Engineer: The target is a glycosyltransferase GT-D fold domain-containing protein.

Target sequence: MFKFNKKRWLSENKKDLQDFEDQLLYSMIETLEQVEKGKSLARFGDGEITLIDGDDIDFQKADPELAAELVNILRNDDESLLVCLPTILKACNDYEKNWWLKFWYVRWNDLKNKLNFNRHYGHSMVTRPDFFIMYPDKAIEMWKSIWNHKKIILITGEGSRLNLEHHLFDNASERQVIYSVAKNAYSDVSRVVNNVQKVTDKNTLILIALGPTGTVLAKRFSDMGYQALDIGHITSSYDEAIQMESVYFQ

Starting minibinder: SNEEILEFLLIELRQLLAGIWFHKKQAEKEAASGEGGAAEKIERYKRQEEDVKKEYDAVYAIYKKVKAQ

This is the structural model for those sequences.
Amino acid sequence: MFKFNKKRWLSENKKDLQDFEDQLLYSMIETLEQVEKGKSLARFGDGEITLIDGDDIDFQKADPELAAELVNILRNDDESLLVCLPTILKACNDYEKNWWLKFWYVRWNDLKNKLNFNRHYGHSMVTRPDFFIMYPDKAIEMWKSIWNHKKIILITGEGSRLNLEHHLFDNASERQVIYSVAKNAYSDVSRVVNNVQKVTDKNTLILIALGPTGTVLAKRFSDMGYQALDIGHITSSYDEAIQMESVYFQ
Amino acid sequence: SNEEILEFLLIELRQLLAGIWFHKKQAEKEAASGEGGAAEKIERYKRQEEDVKKEYDAVYAIYKKVKAQ
């Protein structure tokens, strides 16, 4: 029977984790600097990694083709795409660190065998409330500079709480939404790609909030020569950060 | 520089406070669903928020003085 000793596991793997996070994982600011240079962005969180392992998540059933595609994205060798990962050792507090430690306790050894150690990875938290809280002016400035005066197309699921009219997007020149399905959006990828191509050119910035299918779409649009950013639910994340800001810093 | 060091500390304290605040929000959802132990978590997180905010305010006061020079 296999029995993991958490303390021994961490002591055996801490150097690998530290080397990865120090040498190959961009900071949040550095991640957005790469996007400002024109890179697409594909983010991995706990959901995407769970799907690689063949397990369901709440809004996407496990699918062997999806898992294989996610592994290929994780190994990305194209300089036009930045693939992002969450961190363990640089998590913002003991409560988050303990949660990520439990998650990675099961998964890190398998995940590291799927990484491309010749590439930098981005920081998945750039769309999360933590980023806007840590950098209350800079985070907003950087995101807004990325879509400043650009036509943007937002890809999201039906019933999404992502608000296209949200003031975070108020400096884009045009805003258009293309909807996919609310759950199991991987099955809808081909239709979404076709619909986006009908209304876009190579100068249009593609923004995606579609869970693991968003990670897939960022890669697929990047391969087609678009800049495509998996932004998740960035507007609700921003609103949560502002709510907290109002409680503690006003 | 001293200014840069203080800015880094303020960022770390904001990050720490955010983590506690979001875990407190999760504990509040657990309390609403009737899970045991949630009330103790919420009170512990509130105390931790207060402690971190006090530390932040102290660092921020020093930062303002340094920046005004």

Analyst: All the structures and binding effects we discuss are computed predictions, not measurements.

Engineer: The first variant has binder mutations Gln15→His and Gln48→Leu. Gln15, on helix 1, rests against the target's Cys92 and Met134, while Gln48, on helix 2, has no lasting target contact. Does it bind more tightly than the starting design?

Analyst: Yes, it is predicted to bind more tightly, so both mutations carry forward. His15 keeps those contacts, reaches the target's Ala91 and hydrogen-bonds to Asn93, while Leu48 meets the target's Tyr95. Either could improve the hold on this loop, so the credit can't be divided.

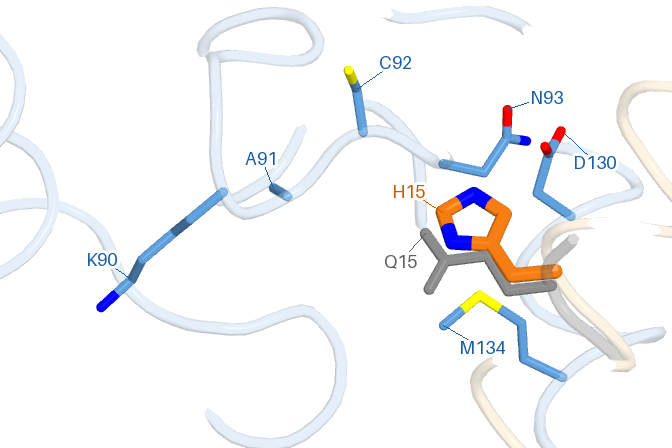
Gln15→His near target residues including Cys92, Asn93 and Met134, with the old side chain gray, the new one orange and the target's residues blue. Dashes in these pictures mark polar contacts in a single prediction; only those that persist from model to model count as bonds in the text.

Engineer: The binder's Gln26, on helix 1, has no stable partner on the target. Is Gln26→Asp an upgrade?

Analyst: No, more of a predicted sidegrade, and Gln26 stays. Aspartate finds no partner either, which probably explains why the added charge matters little.

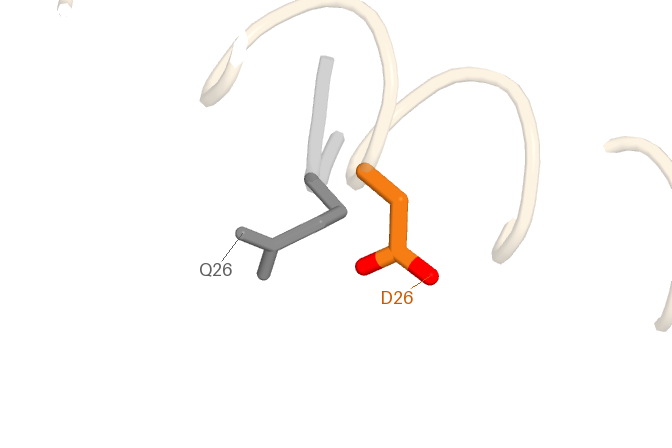
Gln26→Asp, with no target residue close enough to draw.

Engineer: On helix 1, Leu17 touches the target's Tyr248 and Phe249, and Lys25 forms a salt bridge with its Glu240. Can a variant with Leu17→Lys and Lys25→Ala out-bind the best design so far?

Analyst: No, it is predicted to fall far short and is dropped. No reliable bound arrangement emerges. Putting a charge against aromatic rings and removing a salt bridge could each be costly.

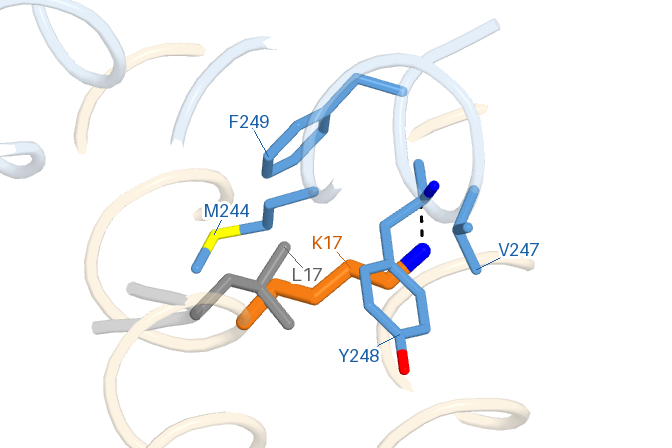
Leu17→Lys beside the target's Met244, Val247, Tyr248 and Phe249.

Engineer: Phe22, on helix 1, lies against the target's Pro129 and Glu240. Would Phe22→Leu make the binder hold on any differently?

Analyst: Yes, more strongly in the prediction, and this becomes the best design so far. Leu22 keeps only the Pro129 contact. The binder's Lys25 now leans on Glu240, Leu17 replaces Ala18 against the target's Met244, and His15 hydrogen-bonds to the target's Cys92 backbone. A smaller side chain may let the helix settle better.

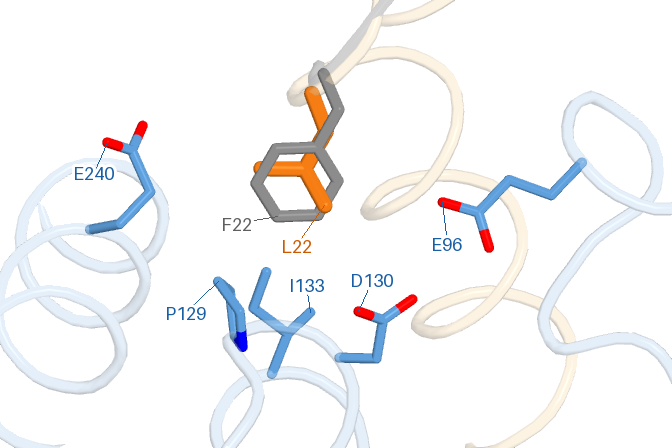
Phe22→Leu near the target's Pro129, Ile133 and Glu240.

Engineer: Arg14, on helix 1, forms a salt bridge with the target's Glu245, hydrogen-bonds to its Ile133 backbone and touches Ile133, Met134, Pro136 and Phe249. Lys46, on helix 2, only grazes the target's Tyr248. Does a variant with Arg14→Leu and Lys46→Met bind more tightly than the best design so far?

Analyst: No, it is predicted to bind far less tightly, so neither is kept. Leu14 still touches Ile133, Met134 and Phe249 but cannot make arginine's polar bonds, while Met46 remains peripheral. Losing arginine is the likelier cause, though this pair doesn't isolate it.

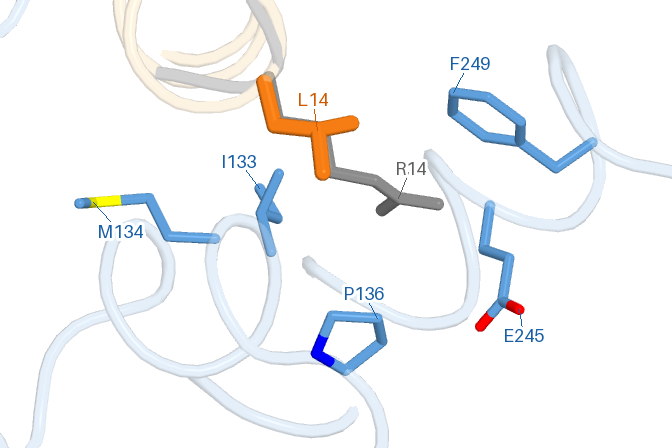
Arg14→Leu among the target's Ile133, Met134, Pro136, Glu245 and Phe249.

Engineer: Ile11, on helix 1, sits against the target's Met134 and Tyr135. Is Ile11→Pro an upgrade?

Analyst: No, a large predicted downgrade, so Ile11 stays. Proline touches the same residues, but the binder's His15 loses the target's Cys92, and Trp21 loses its hydrogen bond to the target's Glu240. Proline lacks the backbone NH that a helix relies on, so it plausibly distorts the binding face.

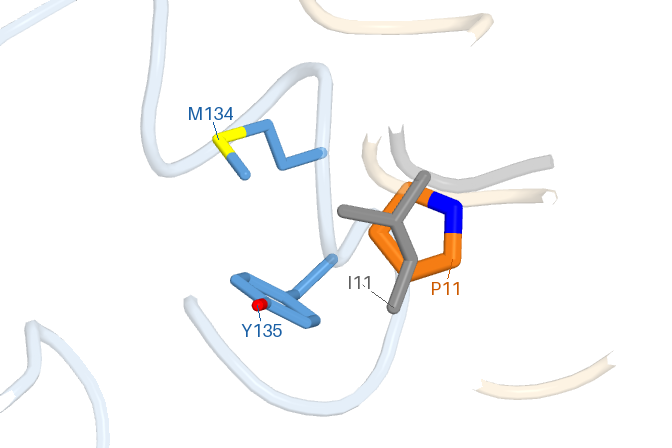
Ile11→Pro beside the target's Met134 and Tyr135.

Engineer: Trp21, on helix 1, hydrogen-bonds to the target's Glu240 and lies across it and Gln243, Met244, Val247 and Tyr248. Can the Trp21→Tyr variant out-bind the best design so far?

Analyst: No, its computed binding falls far short, and Trp21 remains. Tyrosine preserves the hydrogen bond but misses Gln243 and Val247, and the binder's Lys25 loses contacts with Glu240 and Gln243. This target helix seems to need tryptophan's broader ring system.

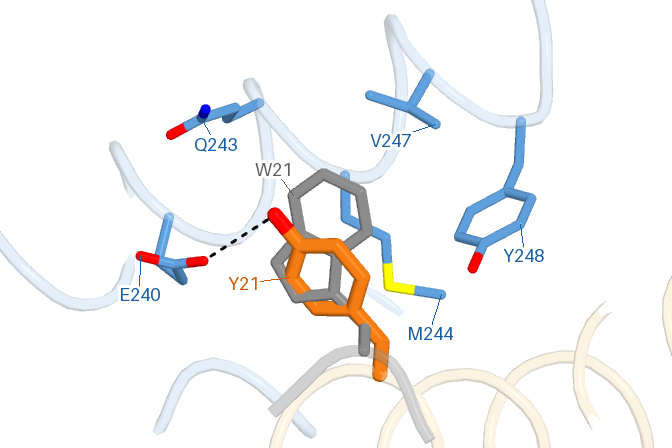
Trp21→Tyr against the target's Glu240, Gln243, Met244, Val247 and Tyr248.

Engineer: On helix 2, Tyr45 just brushes the target's Tyr95, and Tyr56 rests on its Phe249. Would Tyr45→His with Tyr56→Gln change the binding?

Analyst: Yes, the variant is expected to bind far more weakly and is set aside. It can't be placed on the target with confidence. Losing the aromatic partner of Phe249 may matter, though either mutation might also unsettle the binder's own fold.

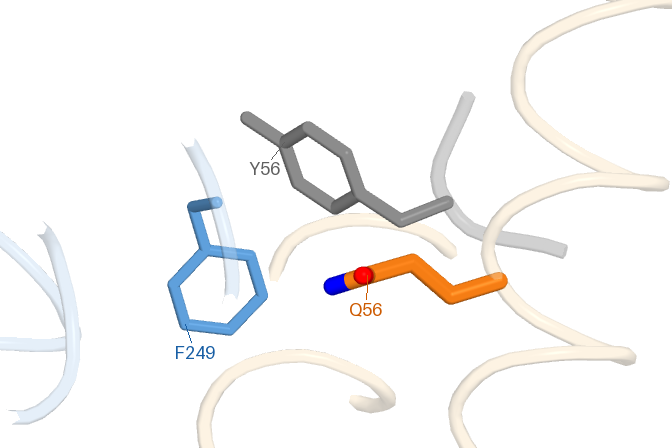
Tyr56→Gln beside the target's Phe249.

Engineer: Take Arg14→Met alone, replacing the binder arginine that bonds to the target's Glu245 and Ile133 backbone. Does this variant bind more tightly than the best design so far?

Analyst: No, far less tightly by prediction, so Arg14 stays. There is no dependable complex to inspect. Methionine is long and flexible but uncharged, which suggests, as the leucine variant does, that hydrophobic bulk can't replace arginine's charged tip.

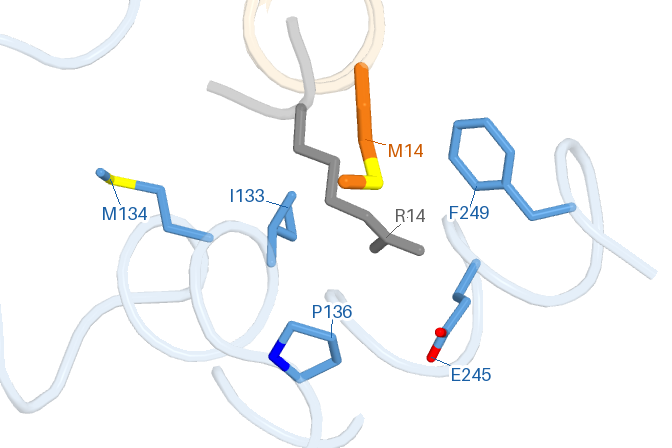
Arg14→Met near the target's Ile133, Met134, Pro136, Glu245 and Phe249.

Engineer: On helix 1, Leu17 now touches the target's Met244, Tyr248 and Phe249, and Ala18 touches only its Ile133. Is Leu17→Met with Ala18→Leu an upgrade?

Analyst: No, it is modelled as a sidegrade, and neither carries forward. Met17 keeps the same partners, and Leu18 adds the target's Pro129, Asp130 and Met244. However, the binder's Arg14 and Ile11 lose the target's Ile133 and Tyr135, respectively, and its Glu12 nears the target's similarly charged Asp94. Gains and losses may cancel.

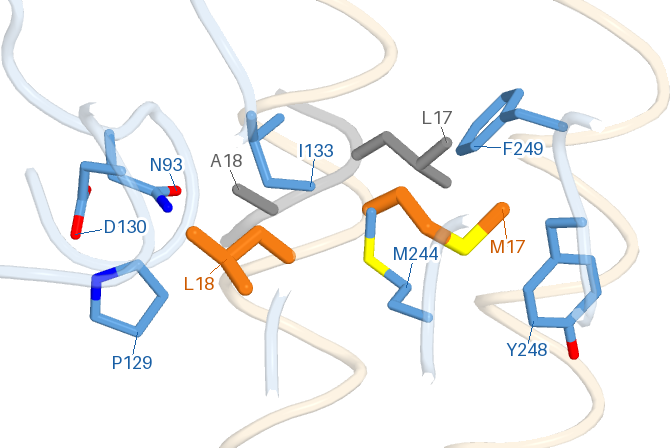
Leu17→Met and Ala18→Leu near the target's Pro129, Asp130, Ile133, Met244, Tyr248 and Phe249.

Engineer: That leaves the binder's Ala18 against the target's Ile133. Can the Ala18→Tyr variant out-bind the best design so far?

Analyst: Yes, the prediction is that it can, and Tyr18 is kept. It retains Ile133, reaches the target's Asn93, Pro129, Asp130 and Met244, and hydrogen-bonds to Glu240. The binder's Leu22 now meets the target's Tyr95, and His23 bonds to the target's Asp94. Filling this space with a polar-tipped ring apparently outweighs the losses, which include hydrogen bonds from the binder's His15 and Trp21.

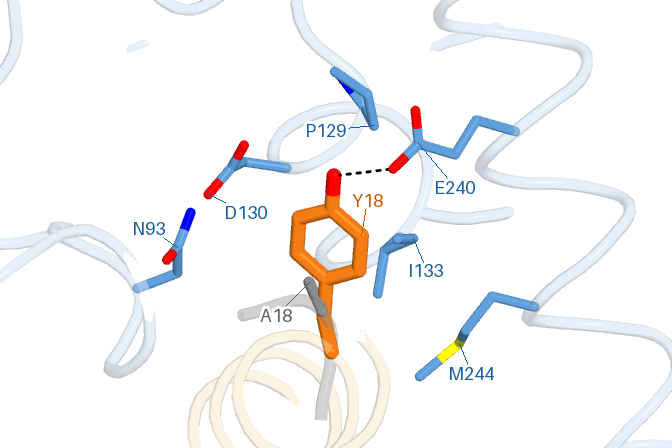
Ala18→Tyr among the target's Asn93, Pro129, Asp130, Ile133, Glu240 and Met244.

Engineer: The binder's Ile11 still contacts the target's Met134 and Tyr135. Would Ile11→Met leave it binding any differently?

Analyst: No, essentially no differently as computed, so Ile11 stays. Methionine covers the same residues. Considering proline too, the position seems to accept a hydrophobic side chain provided it suits a helix.

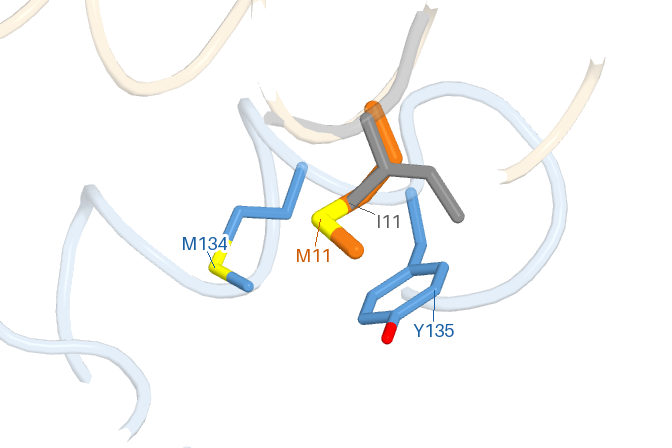
Ile11→Met beside the target's Met134 and Tyr135.

Engineer: The binder's Leu22 leans on the target's Tyr95. Does the Leu22→Met variant bind more tightly than the best design so far?

Analyst: No, it is predicted to bind less tightly and isn't kept. Met22 still touches Tyr95, but the binder's Tyr18 and Trp21 no longer nestle against the target's Glu240 and Gln243, respectively. The more flexible side chain may support those neighbours less well.

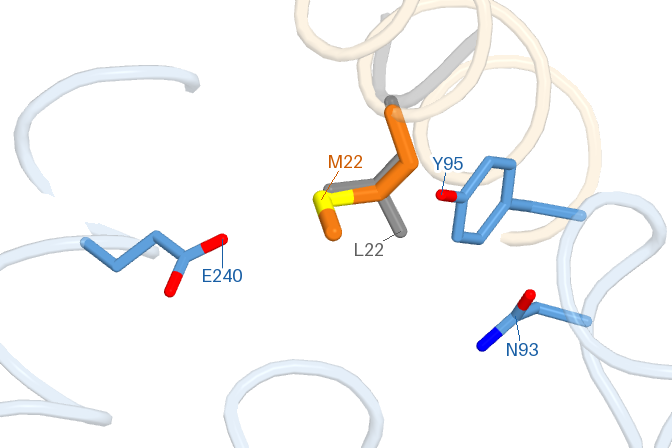
Leu22→Met near the target's Asn93, Tyr95 and Glu240.

Engineer: At that same contact with the target's Tyr95, is Leu22→Ile an upgrade?

Analyst: No, a predicted downgrade, so Leu22 remains. Ile22 touches the target's Glu96 instead, and the binder's His15, Tyr18 and His23 lose contacts with the target's Ala91, Asn93 and Asp94, respectively. Isoleucine matches leucine in size but branches nearer the backbone. With phenylalanine and methionine also trailing leucine, shape probably matters here.

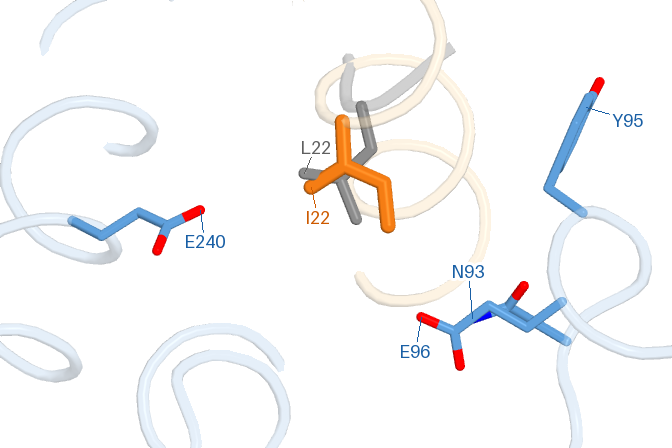
Leu22→Ile near the target's Asn93, Tyr95, Glu96 and Glu240.

Engineer: Glu49, on helix 2, touches and hydrogen-bonds to the target's Tyr248. Can the Glu49→Ala variant out-bind the best design so far?

Analyst: No, it ties in the prediction, and Glu49 stays. Alanine still touches Tyr248, while the binder's Trp21 trades the target's Glu240 for Val247 and Tyr18 loses some contact with Glu240. The bond to Tyr248 appears dispensable, perhaps because water can replace it.

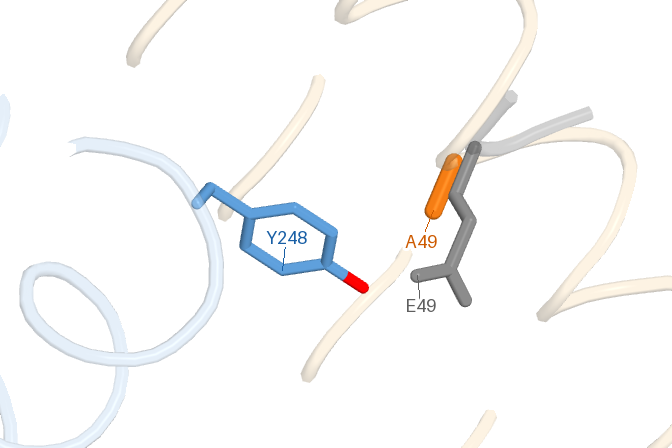
Glu49→Ala beside the target's Tyr248.

Engineer: Which design is best overall?

Analyst: The one carrying Gln15→His, Ala18→Tyr, Phe22→Leu and Gln48→Leu. It is predicted to bind far better than the starting design, with a confidently modelled interface.

Its sequence is: SNEEILEFLLIELRHLLYGIWLHKKQAEKEAASGEGGAAEKIERYKRLEEDVKKEYDAVYAIYKKVKAQ

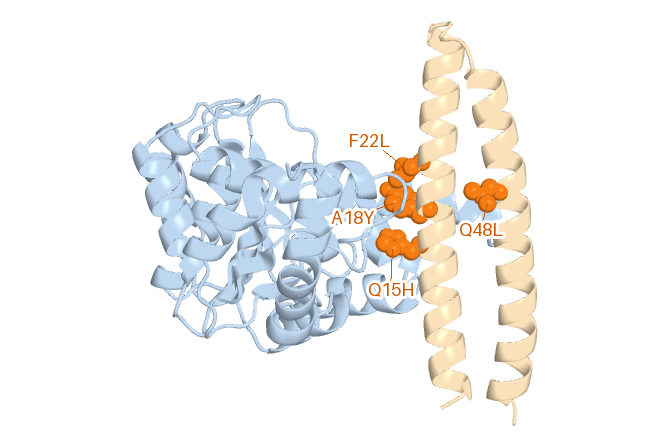
The whole final complex, with the target pale blue, the binder pale orange and the side chains that differ from the start as orange spheres.

Engineer: What does this target want from a binder?

Analyst: The predictions favor an interface carried mainly by helix 1. They favor arginine at binder position 14 for the target's Glu245, tryptophan at 21 across the target helix from Glu240 to Tyr248, and tyrosine at 18 spanning the target's Pro129, Ile133 and Glu240. Position 22 does best with leucine, while 11 takes isoleucine or methionine.

Support for the binder's His15 and Leu48, an uncharged hydrophobic residue at 17, and Tyr56 against the target's Phe249 is less direct, because it comes from paired mutations. Positions 26 and 49 tolerate the replacements tried.

The predictions argue against proline at 11, a hydrophobic substitute at 14, a smaller ring at 21, and phenylalanine, methionine or isoleucine at 22. Lysine at 17, facing the target's Tyr248 and Phe249, is probably best avoided too.